A nanobody against a DUF397 protein from Nocardia

The surface this binder covers on its target, a DUF397 domain-containing protein from Nocardia, is made of helical segments and neighbouring loops, including the end of the chain. It mixes nonpolar side chains with acidic and basic ones. The binder is a nanobody of 123 residues, which meets this surface with its CDR1 and CDR3 loops. All structures and binding effects here are computed predictions, and experiments might show something different.

Target sequence: MSTSFFKSTFSGSDQTCVEVAHRTDTVLIRDSKYTGPVHEQPTVSVPASDWPAFLDLVLSLRSGKPGGAVEIALHPDGGATIVGEGAALVYNADEWDAFAKGVADGEFDRH

Starting nanobody sequence: EVQLLESGGGEVQPGGSLRLSCAASGFTISIRNMSWYRQAPGKQREWVSIIRYDGPPKYAESVKGRFTISRDNAKNTLYLQMSSLRAEDTAVYYCARVRRFYDETSESSVNYWGQGTLVTVKP

Modelled complex:
């Protein structure tokens, strides 16, 4: 059993960031800023079928729901919150910008 | 899954016109950079044109004024209108989805390729 989280290449090696892992039927999202026990780390799970719409929404620079219970809420300052069942992940503008650039370059596409 | 499917290739006389189509699925074409490339027999694949999500299209010098790249967002389809065709335009033409933050005329910037469609300009 292996879950490999990765980040945008636009994030600095020591910068806090959006982390993503691809699983068979879902995509997991978490926050690198978390410092607690790993098994308690909040994650948002996006169904694989909703992932293309999630990525499109990120690139459109708009708040919304790509499907199901997941929502992206943009902040006026350029950050964003990803809301899922049982978790909300809050990102500042630099974190979100790096993530969006990675999305634009196809780094988070499923294959 | 991202897929790009070209169509519209065929045989045409010099001076003639063709319109190539590229149907995209698995992503929204209007928010991505899209390109056409071509590969003539025995030659390296070369960039032809790009349409960016936020800017004007660009063209290789060899096709400026003769080719027009466009898209129909409702059909999620990219087009290449070719006119004043010449023998040197004979090639397999490829649709491509291109990264935003790389050299947009370099193949290294291409995320995904279509299968290609053959255009033959008769002597």
């Amino acid at each position: 059993m292996s879950t490999s989280f990765f980040k945008s290449t636009f994030s600095g090696s020591d910068q806090t960031c959006v982390e993503v892992a691809h699983r068979t039927d879902t995509v997991l999202i978490r926050d690198s800023k978390y410092t607690g026990p790993v098994h308690e780390q909040p994650t948002v799970s996006v169904p694989a079928s909703d992932w293309p719409a999630f990525l499109d929404l990120v690139l459109s620079l708009r708040s919304g729901k790509p499907g199901g219970a997941v929502e992206i809420a943009l902040h006026p300052d350029g950050g964003a919150t990803i809301v899922g069942e049982g978790a909300a992940l809050v990102y500042n503008a630099d974190e979100w910008d790096a993530f969006a650039k990675g999305v634009a370059d196809g780094e988070f596409d499923r294959h | 899954e991202v897929q790009l499917l070209e169509s519209g290739g065929g045989e045409v006389q010099p001076g003639g016109s063709l319109r190539l189509s590229c149907a995209a699925s698995g992503f929204t074409i209007s928010i991505r950079n899209m390109s056409w490339y071509r590969q003539a027999p025995g030659k390296q694949r070369e960039w032809v044109s790009i349409i960016r999500y936020d800017g004007p299209p660009k063209y290789a010098e060899s096709v400026k004024g003769r080719f027009t790249i466009s898209r129909d967002n409702a059909k999620n389809t990219l087009y290449l209108q070719m006119s004043s065709l010449r023998a040197e335009d004979t090639a397999v033409y490829y649709c491509a989805r291109v990264r935003r933050f790389y050299d947009e005329t370099s193949e290294s910037s291409v995320n995904y390729w279509g299968q290609g469609t053959l255009v033959t300009v008769k002597p």

Residues are numbered sequentially along each chain, without an antibody numbering scheme. Each candidate is made from the working design, the best so far, and compared with it. All replacements are in the binder.

The first candidate incorporates Y112N, which is predicted to reduce affinity sharply. In the starting design, binder Tyr112 of CDR3 hydrogen-bonds to target Asp109 and rests against target His111. With asparagine, no reliable bound arrangement emerges. Asparagine can also form hydrogen bonds, but it probably lacks the reach and broad face to serve both partners. Tyrosine stays.

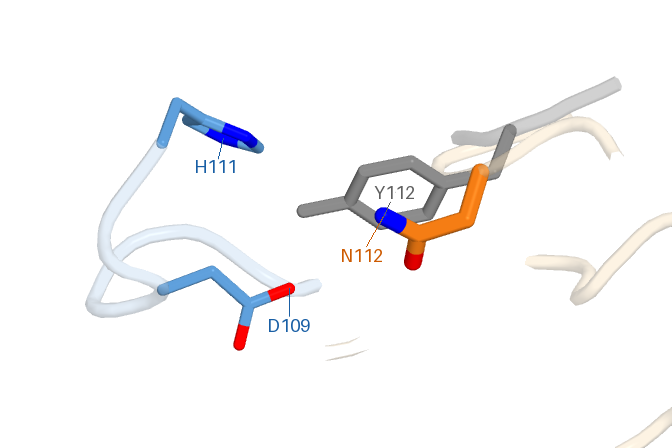
Y112N beside target Asp109 and His111, with the old side chain in gray, the new one in orange and target residues in blue. Only one of the repeated predictions is pictured each time, with dashes for its possible hydrogen bonds; some don't hold up in repeat predictions, and the text doesn't count them.

With R32Y/F101E, predicted binding comes out far weaker than for the working design. Binder Arg32 in CDR1 lies against target Leu59 and hydrogen-bonds to the backbone of Val103 and Ala104. Binder Phe101 in CDR3 contacts target Phe10, Lys101 and Asp105. The candidate cannot be placed on the target with confidence. Losing arginine's hydrogen bonds could hurt, as could bringing glutamate near an aspartate, but the effects cannot be separated.

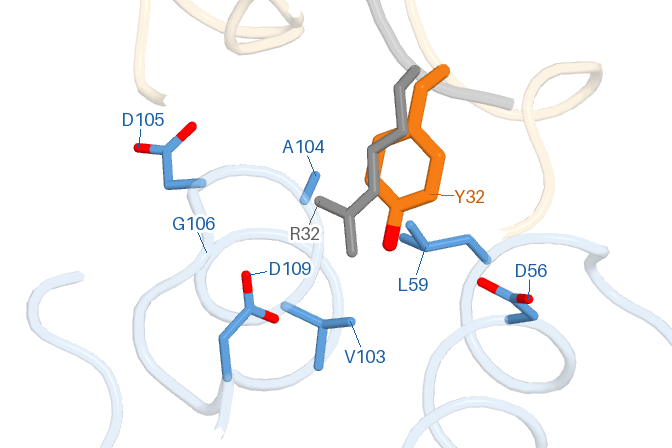
R32Y with target residues including Leu59, Val103 and Ala104.

When F101L is introduced into the working design, modelled binding is greatly weakened. Besides its ring contacts, binder Phe101 makes a backbone hydrogen bond to target Asp105, whereas leucine yields no well-defined complex. Hydrophobicity alone therefore seems insufficient here, and a flat ring may fit better against target Phe10 and Lys101.

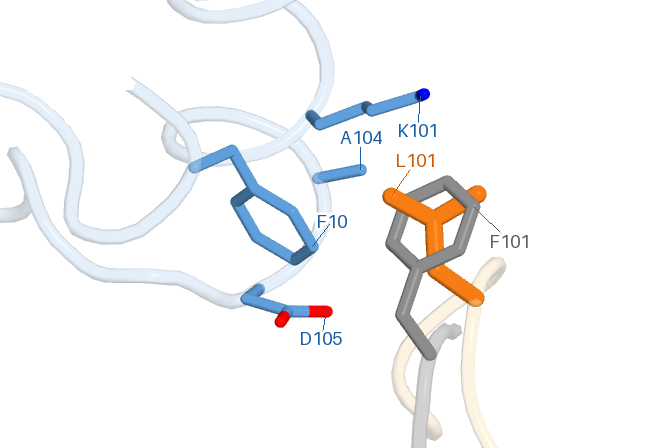
F101L beside target Phe10, Lys101, Ala104 and Asp105.

The next replacement modelled is R100S, and it appears to impair binding severely. Binder Arg100 leans on target Ala104 while its backbone hydrogen-bonds to Asp105. Serine has the same backbone groups, yet the binder's placement becomes uncertain. This suggests that the long side chain matters, through packing or through attraction to an acidic neighbourhood.

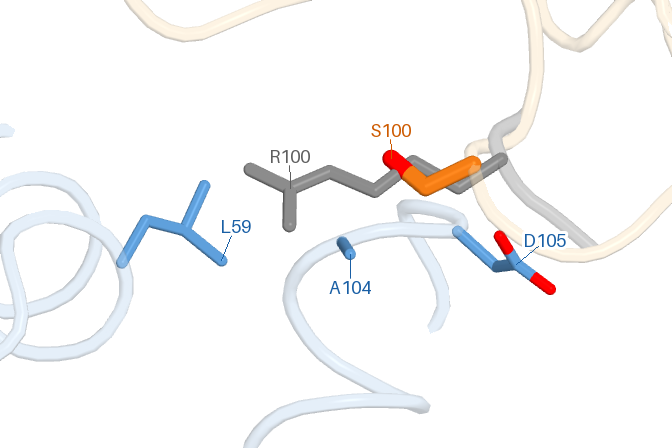
R100S near target Leu59, Ala104 and Asp105.

The I31S mutant is expected to bind less avidly than the working design. Binder Ile31 in CDR1 touches target Asp56 and Leu59, while serine keeps only the Leu59 contact. A small polar group is probably a poor partner for that nonpolar side chain. The starting sequence remains the working design.

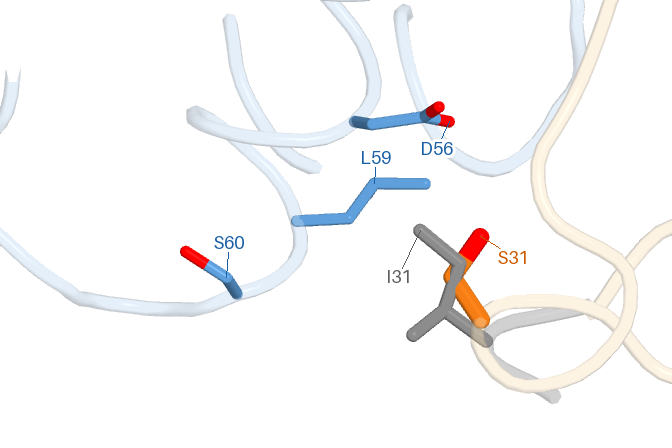
I31S beside target Asp56, Leu59 and Ser60.

What I31V does is boost predicted binding by a large margin. Valine also gives up target Asp56 and keeps Leu59, and binder Thr28, already hydrogen-bonded to Asp56, now settles against it as well. Unlike serine, valine offers the leucine a nonpolar surface, and it may let CDR1 sit more comfortably than isoleucine does, although the contacts do not fully explain so large a gain. I31V is carried forward.

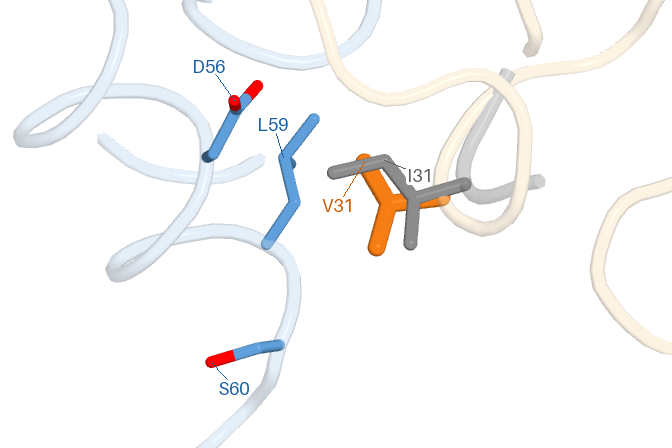
I31V beside target Asp56, Leu59 and Ser60.

Incorporating F101Y is predicted to raise affinity. Binder Tyr101 preserves the phenylalanine's contacts with target Phe10, Lys101 and Asp105, including the backbone hydrogen bond, and also reaches Ala104. No hydrogen bond to the target appears for the new hydroxyl, so the benefit plausibly comes from fuller packing. The working design now has Val31 and Tyr101.

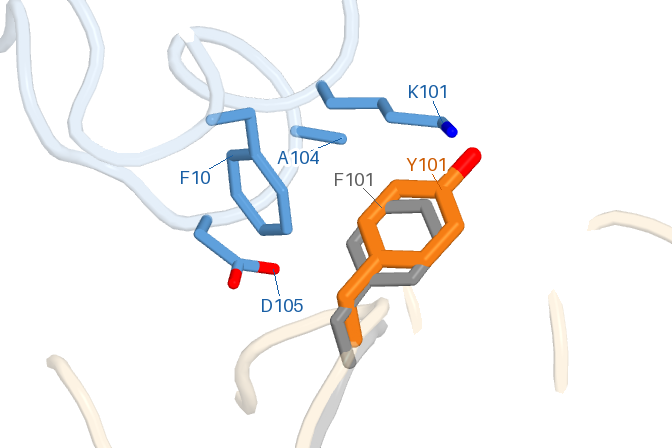
F101Y among target Phe10, Lys101, Ala104 and Asp105.

With R99Y, computed binding comes out much weaker than for the working design. Binder Arg99 lies along target Asp105, placing a positive charge near a negative one. The tyrosine candidate has no dependable bound structure. A rigid, neutral ring may suit this acidic spot less well than a flexible, charged chain, and arginine is retained.

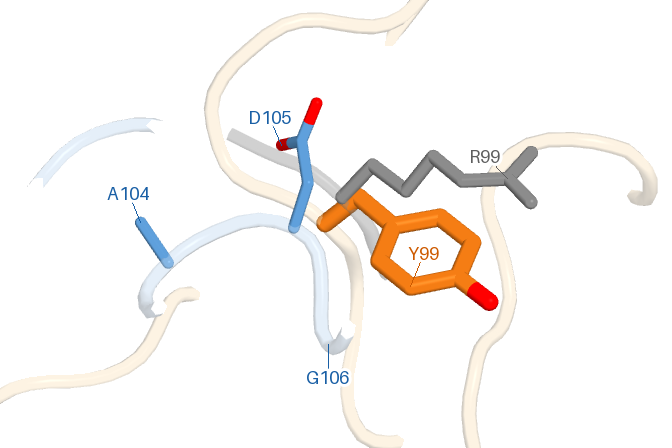
R99Y near target Ala104, Asp105 and Gly106.

When V31H/R99H is introduced, predicted binding is greatly weakened. In the current working design, binder Val31 touches target Leu59 and Ser60, and binder Arg99 touches target Asp105. Neither histidine can be located reliably against the target. Histidine is more polar than valine and, unlike arginine, mostly uncharged, so either replacement could be responsible.

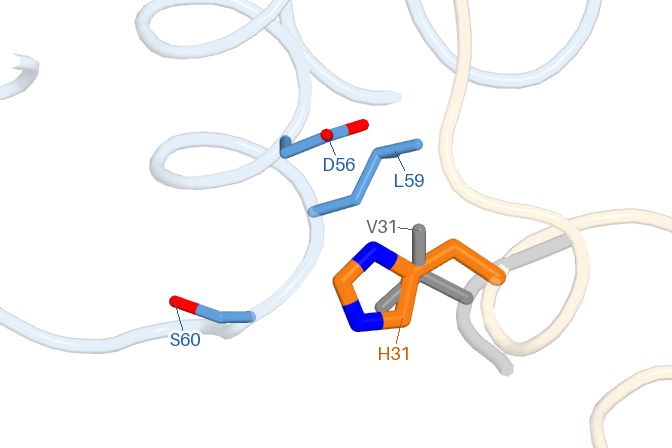
V31H beside target Asp56, Leu59 and Ser60.

Modelled next is F27Y/V31F, which appears to impair binding. Binder Phe27 only grazes target Asp56, whereas Tyr27 meets Pro52, Leu55 and Asp109 and hydrogen-bonds to the backbone of Arg110. Binder Phe31 adds target Asp56 to valine's contacts, and binder Arg32 gains a salt bridge to that aspartate. However, binder Thr28 loses its hydrogen bonds to Asp56, and Arg32 loses its bond to target Val103. The added bulk may displace these polar contacts at a cost that extra packing does not repay. Neither replacement is kept.

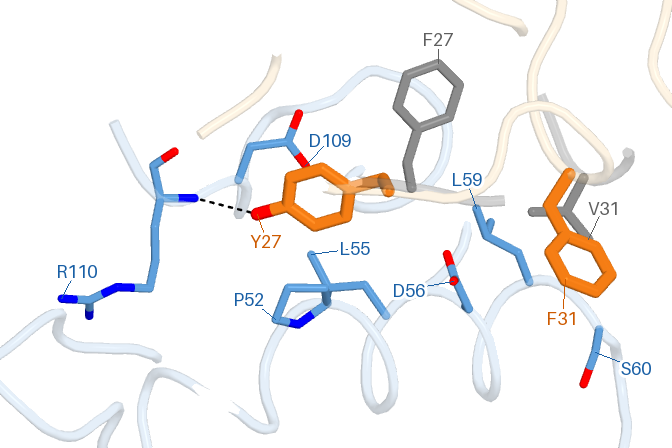
F27Y/V31F with target Pro52, Leu55, Asp56, Leu59, Ser60, Asp109 and Arg110.

The R100T/N111S mutant should, by prediction, bind far less avidly than the working design. Binder Thr100 keeps the backbone hydrogen bond to target Asp105 but lacks arginine's contact with Ala104. Binder Asn111 hydrogen-bonds to the backbone of target Asp105, a residue that Ser111 scarcely reaches. Both shorter side chains give something up, and their shares of the loss are unknown.

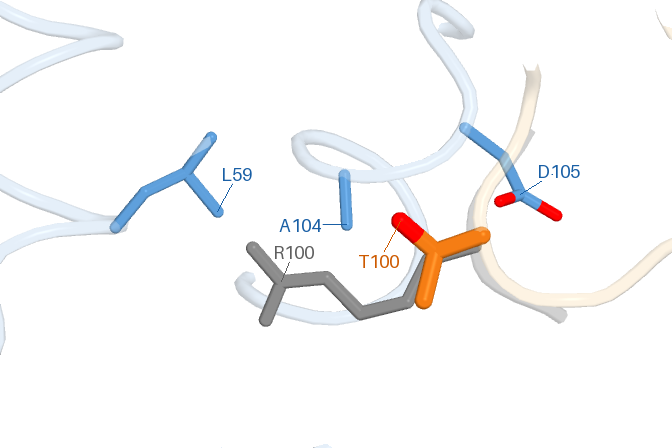
R100T near target Leu59, Ala104 and Asp105.

In essence, R99K/N111L leaves predicted binding as it was. Binder Lys99 lies against target Asp105 as arginine does, and binder Leu111 trades asparagine's hydrogen bond for packing against Asp105 and Gly106. Elsewhere, target Asp56 gains a contact with binder Val31 and a salt bridge with binder Arg32. That arginine loses its hydrogen bonds to target Val103 and Ala104, along with a salt bridge it makes to Asp109 in the working design. Gains and losses seem to cancel, and the working design is unchanged.

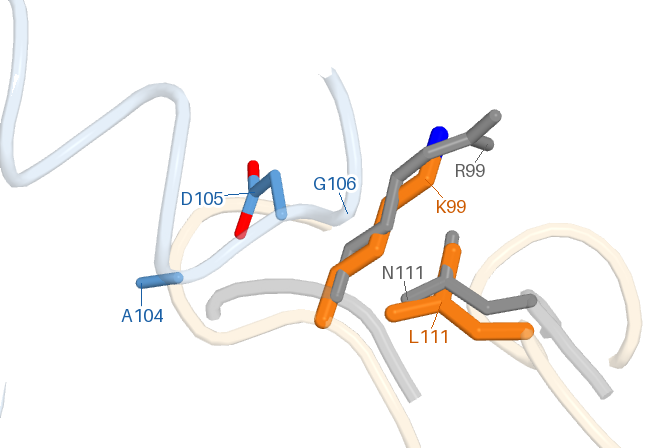
R99K/N111L near target Ala104, Asp105 and Gly106.

Incorporating Y101G is expected to reduce affinity greatly. Glycine removes the ring that the binder sets against target Phe10, Lys101, Ala104 and Asp105, and no convincing complex remains. It also makes a backbone more flexible, which may unsettle the part of CDR3 that hydrogen-bonds to Asp105.

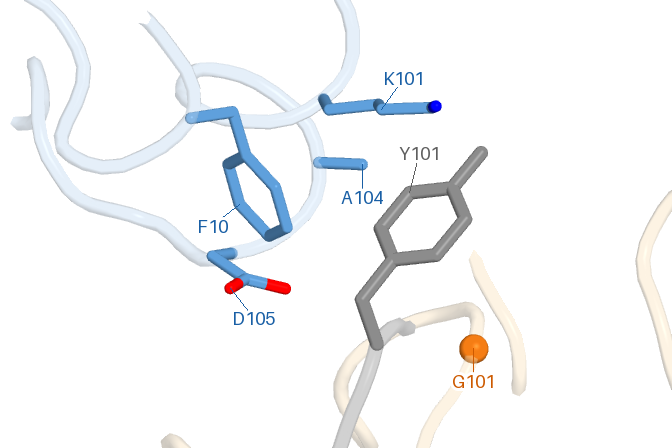
Y101G beside target Phe10, Lys101, Ala104 and Asp105.

With V31L/P57T, modelled binding comes out stronger than for the working design. Binder Leu31 spans target Asp56, Leu59 and Ser60, where valine reaches only the latter two, while binder Thr28 stops packing against Asp56 but stays hydrogen-bonded to it. Binder position 57, in CDR2, has no lasting target contact as either proline or threonine. Leucine's longer reach is a plausible explanation, but an indirect effect of Thr57 cannot be excluded. Both replacements enter the working design.

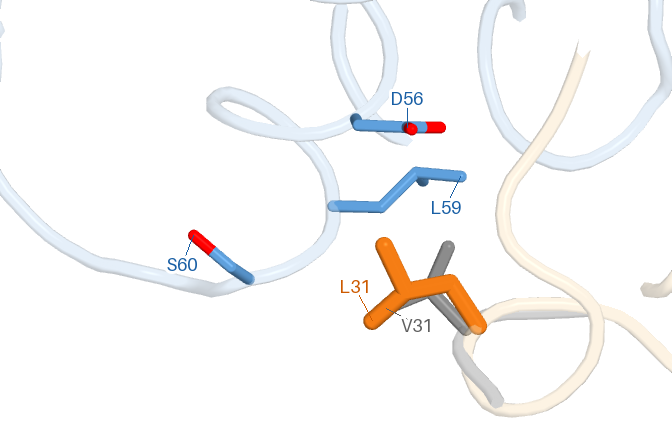
V31L beside target Asp56, Leu59 and Ser60.

When R32S/R99I is introduced, computed binding is severely weakened. Binder Arg32 links target Leu59 with the backbone of Val103 and Ala104, and binder Arg99 now forms a salt bridge with target Asp105 as well as touching it. Without these arginines, the bound position is unresolved. The pair removes both reach and positive charge from an interface rich in target aspartates, which probably accounts for the loss.

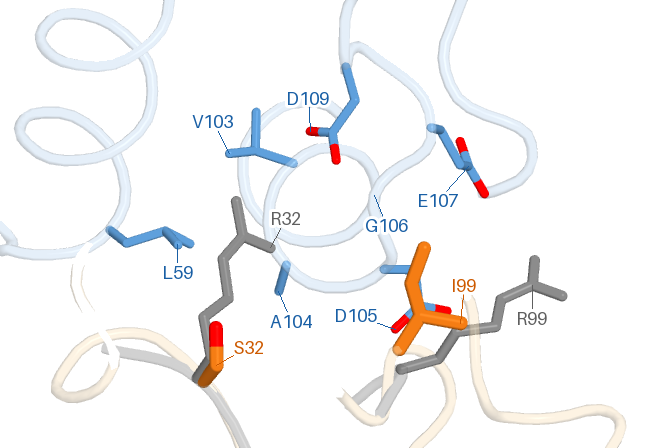
R32S/R99I laid onto the earlier design's pose, with target residues including Leu59, Val103, Ala104 and Asp105.

The pair modelled in this case is R100I/Y101N, and it appears to impair binding greatly. Binder Ile100 retains arginine's contact with target Ala104 and the backbone bond to Asp105. Binder Asn101 still touches target Phe10 and Asp105 and adds hydrogen bonds to Asp105 and the backbone of Lys101, but loses tyrosine's packing against Lys101 and Ala104. Binder Thr28 also loses its backbone bond to target Asp56. The new hydrogen bonds apparently cannot make up for the combined loss of ring and charge.

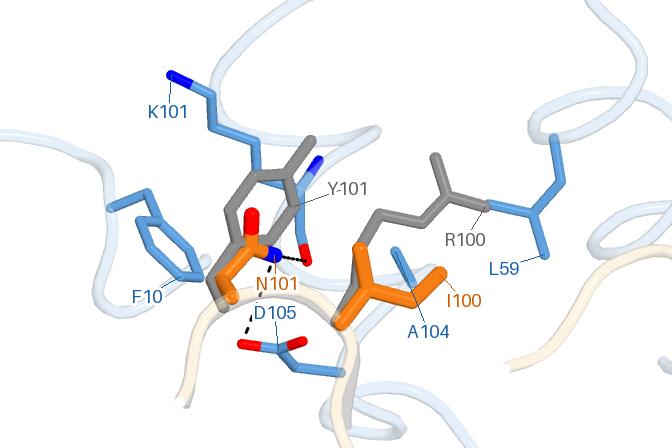
R100I/Y101N among target Phe10, Leu59, Lys101, Ala104 and Asp105.

The R97Y mutant is expected to bind much less avidly than the working design. Binder Arg97 in CDR3 forms a salt bridge with target Asp109, for which tyrosine substitutes a hydrogen bond without a complementary charge. CDR1 is affected too: binder Thr28 loses its backbone bond to target Asp56, Leu31 its contact with target Ser60, and Arg32 its bond to target Val103. The charge pair may thus help to seat both loops.

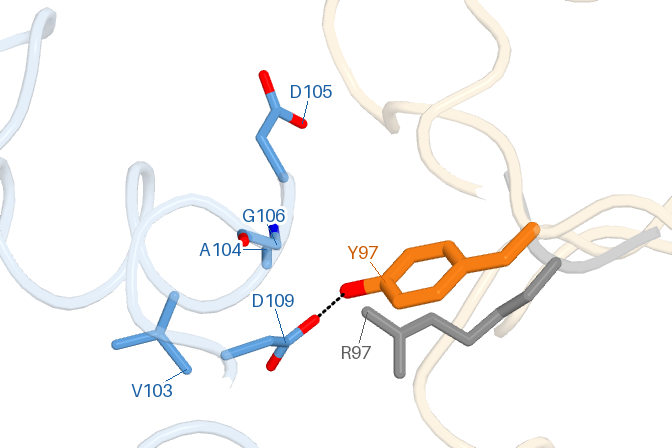
R97Y with target Val103, Ala104, Asp105, Gly106 and Asp109.

What R100L/Y101A does is reduce predicted binding steeply. Both binder positions keep their backbone bonds to target Asp105, but their packing is now confined to target Phe10, and the nanobody shifts. Binder Asn33 gains a hydrogen bond to target Asp105 and binder Tyr53 meets target Leu59, while binder Thr28 and Asn111 lose their hydrogen bonds. The shift also brings binder Arg52 close to the like-charged target Lys101. Together, the arginine and tyrosine seem to help fix the binder's orientation.

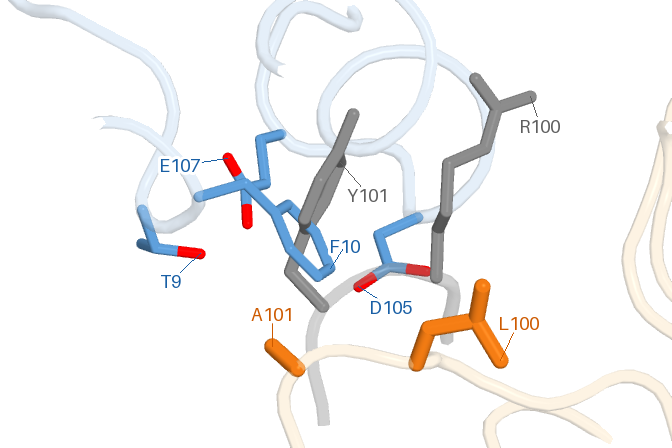
R100L/Y101A near target Thr9, Phe10, Asp105 and Glu107, with the old binder laid onto the new pose.

Incorporating Y101G, this time alongside Leu31 and Thr57, is again predicted to reduce affinity greatly. The tyrosine's contacts with target Phe10, Lys101, Ala104 and Asp105 give way to an uncertain placement. The intervening replacements evidently do not make the ring dispensable, and it stays.

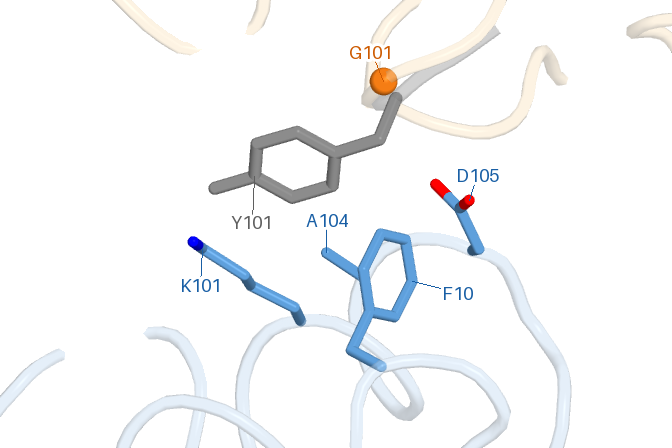
Y101G laid onto the earlier design's pose, beside target Phe10, Lys101, Ala104 and Asp105.

The best design overall differs from the start by I31L/P57T/F101Y. It is predicted to bind far better than the starting nanobody, and its interface is modelled with confidence.

Final nanobody sequence: EVQLLESGGGEVQPGGSLRLSCAASGFTISLRNMSWYRQAPGKQREWVSIIRYDGPTKYAESVKGRFTISRDNAKNTLYLQMSSLRAEDTAVYYCARVRRYYDETSESSVNYWGQGTLVTVKP

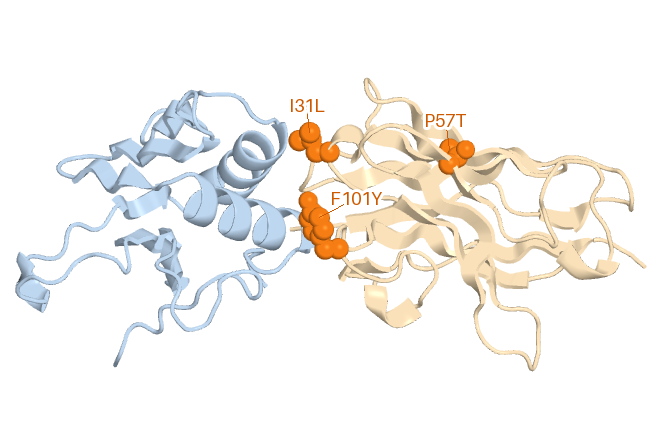
The whole final complex, with the target in pale blue, the binder in pale orange and the side chains of I31L/P57T/F101Y as orange spheres.

Against this target, the predictions favor an aromatic ring at binder position 101, tyrosine ahead of phenylalanine, lying against target Phe10, Lys101, Ala104 and Asp105. They also favor a nonpolar, aliphatic side chain at binder position 31, facing target Leu59. Shape seems to count there, since valine ranks well above isoleucine, and leucine, seen only together with Thr57, ranks higher still.

Around these, the predictions favor positive charges and hydrogen bonds matched to the target's aspartates and backbone. Binder Arg97 and Tyr112 engage target Asp109. Binder Arg99, Asn111 and the backbone of Arg100 and Tyr101 surround target Asp105, while binder Thr28 holds target Asp56 and binder Arg32 reaches the backbone of target Val103 and Ala104. Lysine at binder position 99 is tolerated in company with leucine at 111. The changes to avoid, by these predictions, are removing the charge at binder positions 97, 99 or 100, giving up the rings at 101 or 112, and placing a polar residue at 31. Binder Arg32 is probably best kept too, although it is replaced only in paired changes. Added contacts do not by themselves improve predicted binding, particularly when existing hydrogen bonds are lost in exchange.